# Point mutations in an antibody Fv against a peptidase S26 domain-containing protein

The target was a peptidase S26 domain-containing protein from Fusobacterium: MKRRDMRKKYVWFLFLILVIGTLQYKSRDYTINITRSLPLGIYHLEEASDIQLGDIVQFQLEKEKMDFLYDREYLPRIADTLLKIVAADSTNSEKIRIQNNSIFPILYIGNHNWGPILPADSKNRVVPQISLEEMKPKEGEYLLLSPVARSFDGRYWGSISKEKILKKATPILIF

The starting Fv, numbered sequentially along each chain (H: heavy, L: light; target residues unprefixed), was: VH: DVQLQESGPSLVKPSQTLSLTCSVTGDSISSRSWSWIRKFPGNRLEYMGYVTQSGSAIYNPSLKSRISITRDTSKNQYYLDLNSVTTEDTATYYCANGGLRYWGQGTLVTVSA VL: DIVLTQSPATLSVTPGNSVSLSCRASQSVIAFLHWYQQKSHESPRLLIKAFGIQMSGIPSRFSGSGSGTDFTLSINSVETEDFGMYFCQQTLNFPYTFGGGTKLEIK

The predicted pose of the binder on its target:
Amino acid sequence: MKRRDMRKKYVWFLFLILVIGTLQYKSRDYTINITRSLPLGIYHLEEASDIQLGDIVQFQLEKEKMDFLYDREYLPRIADTLLKIVAADSTNSEKIRIQNNSIFPILYIGNHNWGPILPADSKNRVVPQISLEEMKPKEGEYLLLSPVARSFDGRYWGSISKEKILKKATPILIF
Amino acid sequence: DVQLQESGPSLVKPSQTLSLTCSVTGDSISSRSWSWIRKFPGNRLEYMGYVTQSGSAIYNPSLKSRISITRDTSKNQYYLDLNSVTTEDTATYYCANGGLRYWGQGTLVTVSA
Amino acid sequence: DIVLTQSPATLSVTPGNSVSLSCRASQSVIAFLHWYQQKSHESPRLLIKAFGIQMSGIPSRFSGSGSGTDFTLSINSVETEDFGMYFCQQTLNFPYTFGGGTKLEIK
């Protein structure tokens, strides 16, 4: 093997190692959303150290609540995390209100319509109901919602501790 | 209190690299993502890209291989490099945090022969 | 890229009157739509972030509404300090594009 051919193969080998290493490193920074509570697509993940209202967050619930999601088929068993929007924290908790002038109560936060609070899912199974007080986030808590009308989110399980937040997500490529 | 300030040349010749620095005070640059935005003559704004908390960068496809956004956490600074500039890159350049709550004052960069 | 079309391009108003500024997206942005104010020789100022969330320190006369493709920034009882440029921005799909702006000026 000639010196130039040896050097060329060595350069390609180093390039391949770099590409593989870059892909492995970058795959930890991305997730694919396969649930319909947010747009299907690729989301960029970053550390949850600066969570603001309106951010999309990746999180887990307690085992009991996660099991409920799996048993109801609200979450596929291959998914171990959820994506929802930070709709409220302690700074806007008093802006959370329920409007009762339609067939179902409508959840508002300020002027934004987050959709109905439904008594049953699409298979007519009863869904958990909670009080407005249980929805209102205290210091260090978030109310996590999706804009989809049938989203099973914080309108049914309440606010959650910020300790449950794993990553902040940002949409990159929406299908 | 988070403050950002752009610095760099106000005049760059065509085909050269435009290089800007954003100096951040009142917060660590490793605690959030940081953006570059530019405003063209005629009030058109363009989101150029951002660098994440991990140091990865995401770029507007319109700028493709011409743009690089990097950071130096020891200096609490992040940088914009825009290669192969033309007169169409004449704009006011702003640094900002990822949520665009905190902005620098902006710096006008003119690309002229 | 998602195109945001703002109208009108210029809006003349007498202080004390109320106005509405329009932003229309080329496809649904759900409610990932933000509003900025920029006065002469100043940096943009975030007024309303996604989902109609008003930023701290922004006067209550500013409010945002809409979802999907049609969005409105409302200014009740315009004050003299409100004159300047207003931009919308979407953050649903990268690149996070801005509208062309509406100039709010004294009548």

All structures and binding outcomes were predicted by computation, and none was measured.

## L:Thr91→His

L:Thr91, in CDR-L3, only grazed Pro171. The histidine candidate showed about the same predicted affinity as its parent, the best design so far, and was set aside. Histidine merely brushed Thr170 and Pro171, apparently too lightly to matter.

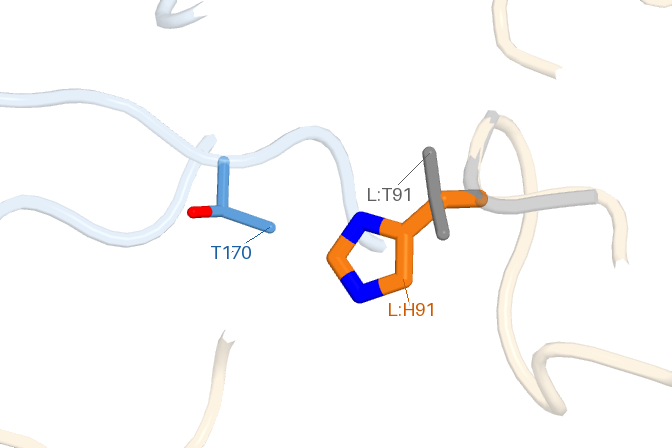
L:Thr91→His beside Thr170, with the old side chain gray, the new one orange and the target blue. Here and below, any dashes link polar atoms that lie close in one sampled model; a bond that most other predictions lack is treated as absent in the text.

## L:Tyr96→Trp

L:Tyr96, in CDR-L3, lay against Thr170 and hydrogen-bonded to the Pro171 backbone. Predicted binding with tryptophan was stronger, and this candidate became the parent. The indole kept the Thr170 contact but lost the hydrogen bond. New hydrogen bonds joined H:Tyr50 to His44 and H:Ser56 to Asp29, so the benefit may have been partly indirect.

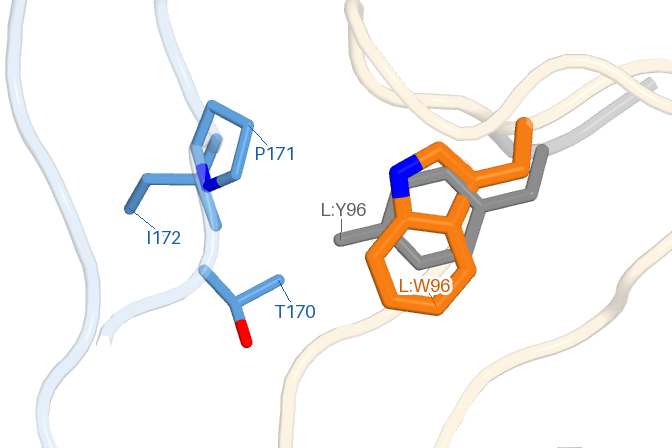
L:Tyr96→Trp with target residues Thr170, Pro171 and Ile172.

## H:Gln53→Ala

H:Gln53, in CDR-H2, rested against Glu47. The alanine candidate roughly kept its predicted affinity, and the parent stood. Alanine only skimmed Ser49, suggesting that the glutamine contact contributed little.

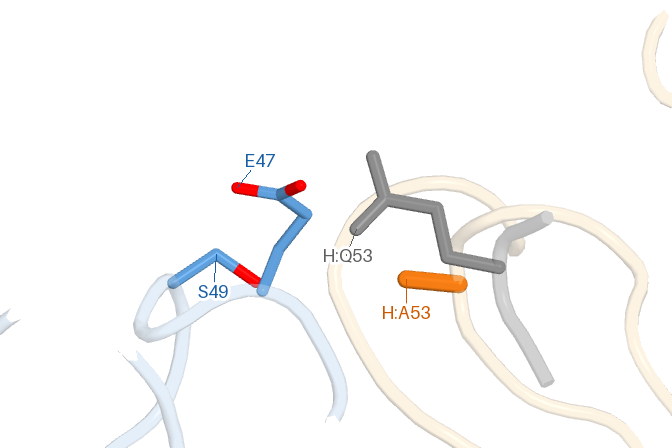
H:Gln53→Ala with target residues Glu47 and Ser49.

## L:Asn93→Leu

L:Asn93, in CDR-L3, contacted Ile174. Modelled affinity improved with leucine, and the mutation was carried forward. Leucine spanned Pro171, Ile172 and Ile174, and L:Phe94 gained a backbone-to-backbone hydrogen bond with Pro171, although the H:Tyr50 and H:Ser56 bonds disappeared. A nonpolar side chain probably suited this hydrophobic strand better than an amide.

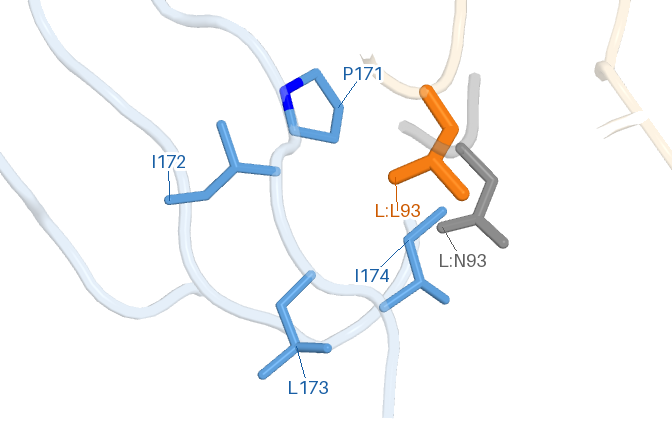
L:Asn93→Leu along the target strand from Pro171 to Ile174.

## L:Phe32→Trp

L:Phe32, in CDR-L1, sat against Ile56 and Ile85. The candidate carrying tryptophan underperformed the parent in predicted binding and was dropped. It kept both contacts and hydrogen-bonded to the Gly54 backbone, but the L:Phe94 bond to Pro171 was lost. The larger ring may have nudged CDR-L3 out of alignment.

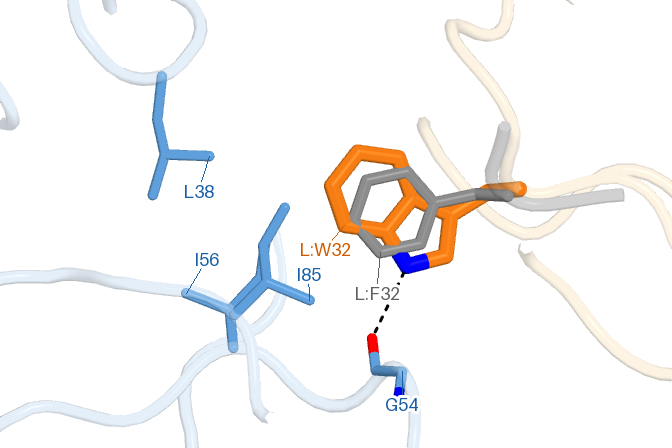
L:Phe32→Trp among target residues Leu38, Gly54, Ile56 and Ile85.

## L:Leu92→Ser

L:Leu92, in CDR-L3, leaned on Ile174. Serine brought a large loss of predicted affinity and was rejected. The Fv adopted a different pose, with serine making only glancing contact with Ile172, Leu173 and Ile174. Leucine's nonpolar bulk probably helped anchor the loop.

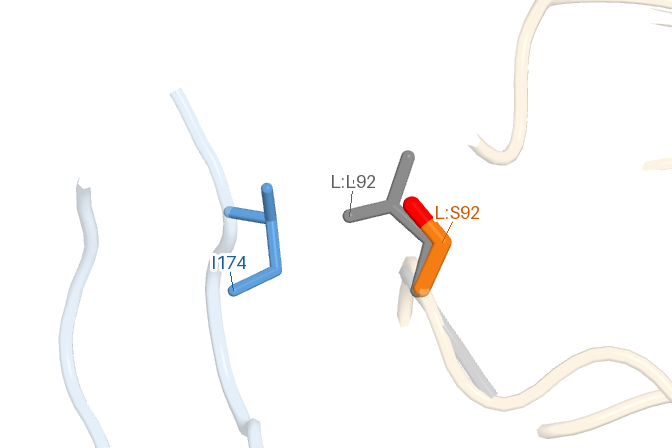
L:Leu92→Ser near target Ile174, with the parent superimposed on the new pose.

## L:Phe51→Tyr

L:Phe51, in CDR-L2, nestled among Ile85, His112 and Trp114. Predicted binding with tyrosine was far weaker, so the parent remained. In a shifted pose, tyrosine contacted Ala87 and Ile109 and hydrogen-bonded to Trp114 and the Ala87 backbone. Meanwhile, H:Arg32 lost its packing and salt bridge with Asp50, and L:Phe32 left Ile56. Accommodating the hydroxyl seemingly came at the expense of contacts elsewhere.

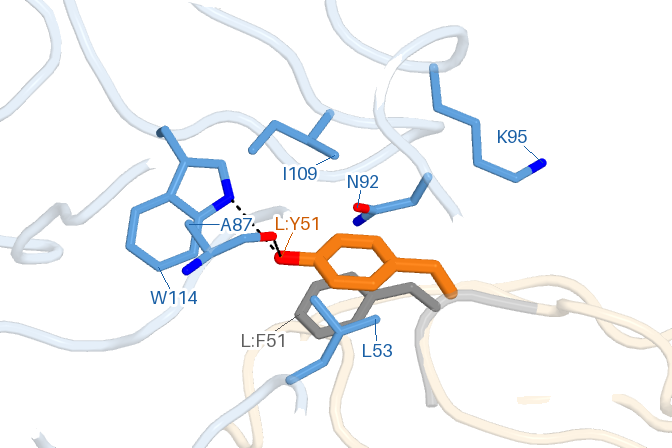
L:Phe51→Tyr near target Ala87, Ile109 and Trp114, with the parent superimposed on the new pose.

## H:Thr52→Tyr

In the parent, H:Thr52 of CDR-H2 touched Glu46. The tyrosine candidate lost predicted affinity and was discarded. Its ring settled on His44, apparently displacing H:Ile58. The L:Leu93 contact with Ile172 and the L:Phe94 bond to Pro171 also vanished, consistent with crowding.

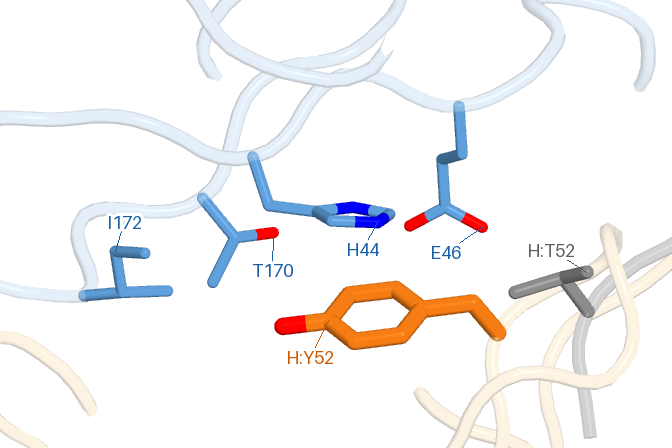
H:Thr52→Tyr with target residues His44, Glu46, Thr170 and Ile172.

## H:Ile58→Tyr

H:Ile58, in CDR-H2, lay against His44. Modelled affinity declined with tyrosine, and the parent was retained. Tyrosine kept that contact and added a hydrogen bond to His44, but H:Arg32 packing against Asp50 and the L:Phe94 backbone bond were lost. The long ring may have been difficult to accommodate.

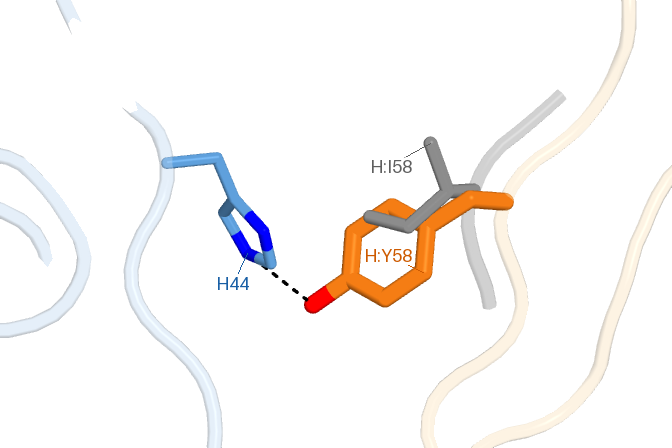
H:Ile58→Tyr beside target His44.

## L:Phe51→Trp

This candidate replaced L:Phe51, still among Ile85, His112 and Trp114, with tryptophan. It fell far short of the parent in predicted binding and was dropped. The Fv could not be placed reliably, so no contacts explained the result. Together with the tyrosine outcome, it suggested a site with little room beyond a phenyl ring.

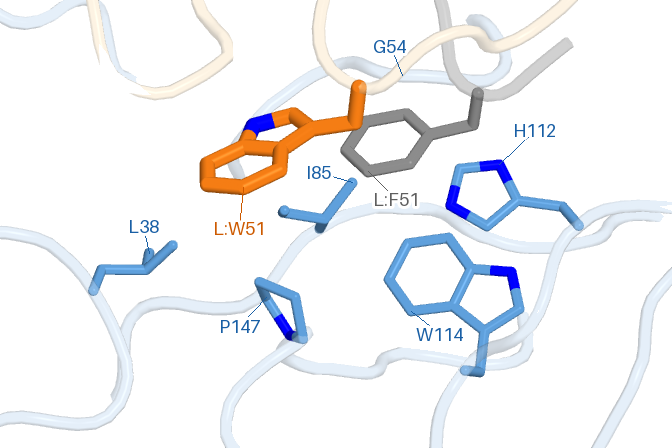
L:Phe51→Trp with target residues including Ile85, His112 and Trp114.

## H:Ile58→Leu

H:Ile58, in contact with His44, was next changed to its isomer leucine. The result was a gain in predicted affinity and a new parent. Leucine held His44 and also reached Ile172. Moving the branch point probably extended the packing without the bulk of tyrosine.

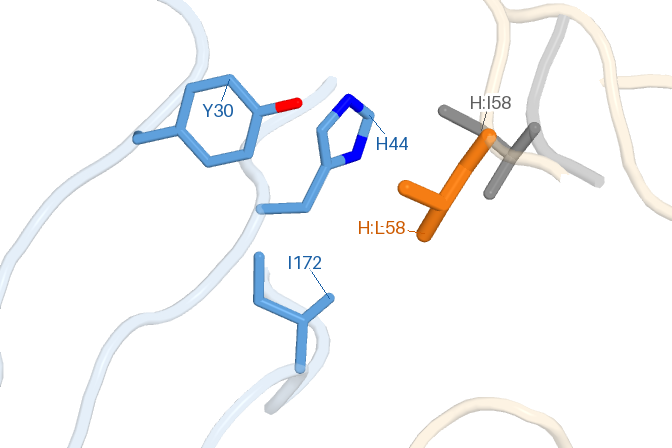
H:Ile58→Leu with target residues Tyr30, His44 and Ile172.

## L:Ile30→Gln

L:Ile30, in CDR-L1, touched the loop residues Pro39 and Pro147. Computed binding with glutamine was far weaker, and isoleucine stayed. Glutamine retained only Pro39, its polar amide presumably being a poor bridge between nonpolar proline rings.

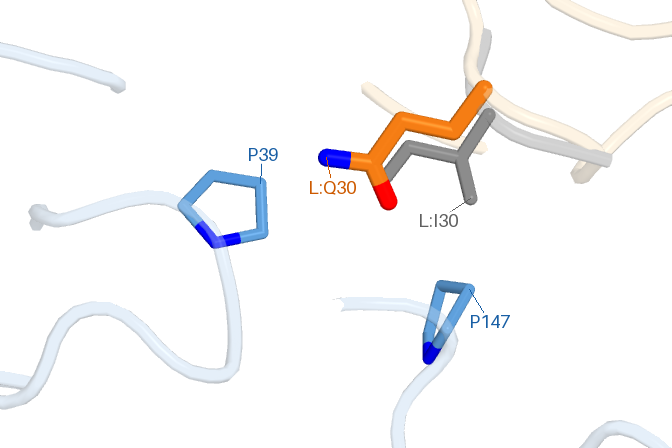
L:Ile30→Gln with target residues Pro39 and Pro147.

## H:Gly98→Lys

H:Gly98, in CDR-H3, had no consistent contact with the target. The lysine candidate gained predicted affinity and became the parent. Lysine lay along Glu46 and formed a salt bridge with it. This pairing likely outweighed the loss of the H:Ser31 backbone hydrogen bond to Ser49 and of L:Phe94 packing against Ile172.

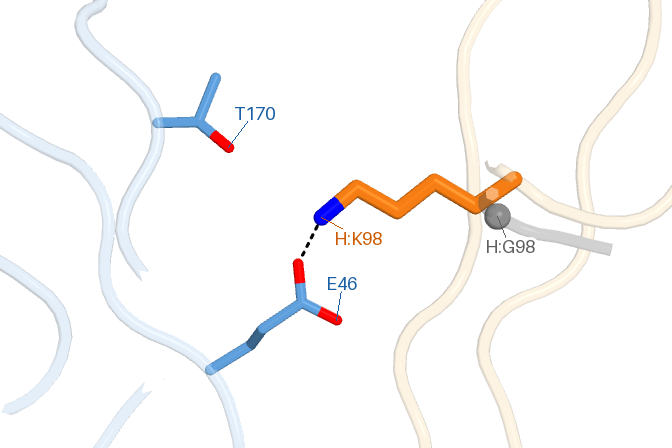
H:Gly98→Lys with target residues Glu46 and Thr170.

## H:Arg32→Gln

H:Arg32, in CDR-H1, rested against Asp50 and formed a salt bridge with it. With glutamine, modelled affinity showed no clear departure from the parent, which was kept. Glutamine preserved the contact without the charge pair, and H:Ser31 regained its bond to Ser49. Either that bond compensated or the salt bridge was worth little.

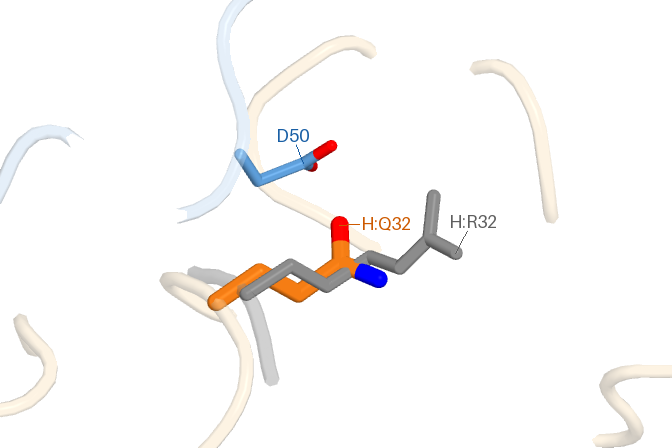
H:Arg32→Gln beside target Asp50.

## Final design and predicted preferences

The best design combined L:Tyr96→Trp, L:Asn93→Leu, H:Ile58→Leu and H:Gly98→Lys. It was predicted to bind far better than the starting Fv, with a confidently modelled interface.

Its sequence was: VH: DVQLQESGPSLVKPSQTLSLTCSVTGDSISSRSWSWIRKFPGNRLEYMGYVTQSGSALYNPSLKSRISITRDTSKNQYYLDLNSVTTEDTATYYCANKGLRYWGQGTLVTVSA VL: DIVLTQSPATLSVTPGNSVSLSCRASQSVIAFLHWYQQKSHESPRLLIKAFGIQMSGIPSRFSGSGSGTDFTLSINSVETEDFGMYFCQQTLLFPWTFGGGTKLEIK

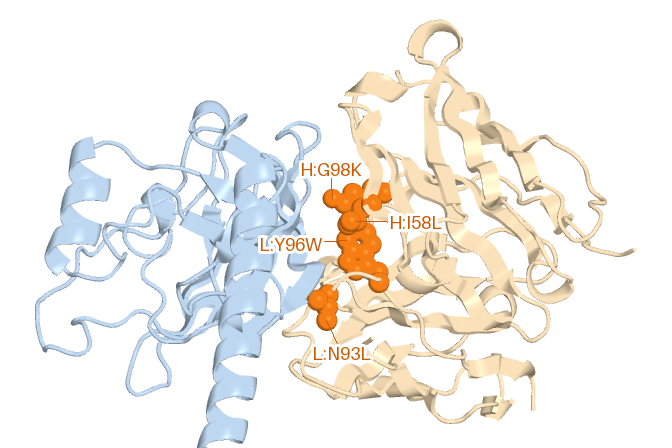
The final complex, with the target pale blue, the binder pale orange and the mutated side chains as orange spheres.

The predictions favored closely fitted nonpolar side chains on the light chain. The largest losses came from replacing L:Ile30 at Pro39 and Pro147, L:Phe51 at Ile85, His112 and Trp114, and L:Leu92 at Ile174. Phenylalanine was also preferred to tryptophan at L:32, against Ile56 and Ile85. The strand from Thr170 to Ile174 rewarded hydrophobic coverage by L:Leu93, L:Trp96 and H:Leu58, alongside the L:Phe94 backbone bond.

On the heavy chain, the models favored a positive side chain at H:98, opposite Glu46, and a compact one at H:52. They tolerated removing the charge at H:32 and shortening H:53. They disfavored polar replacements at the hydrophobic anchors and bulkier aromatic residues at L:32, L:51, H:52 and H:58, even where these added hydrogen bonds.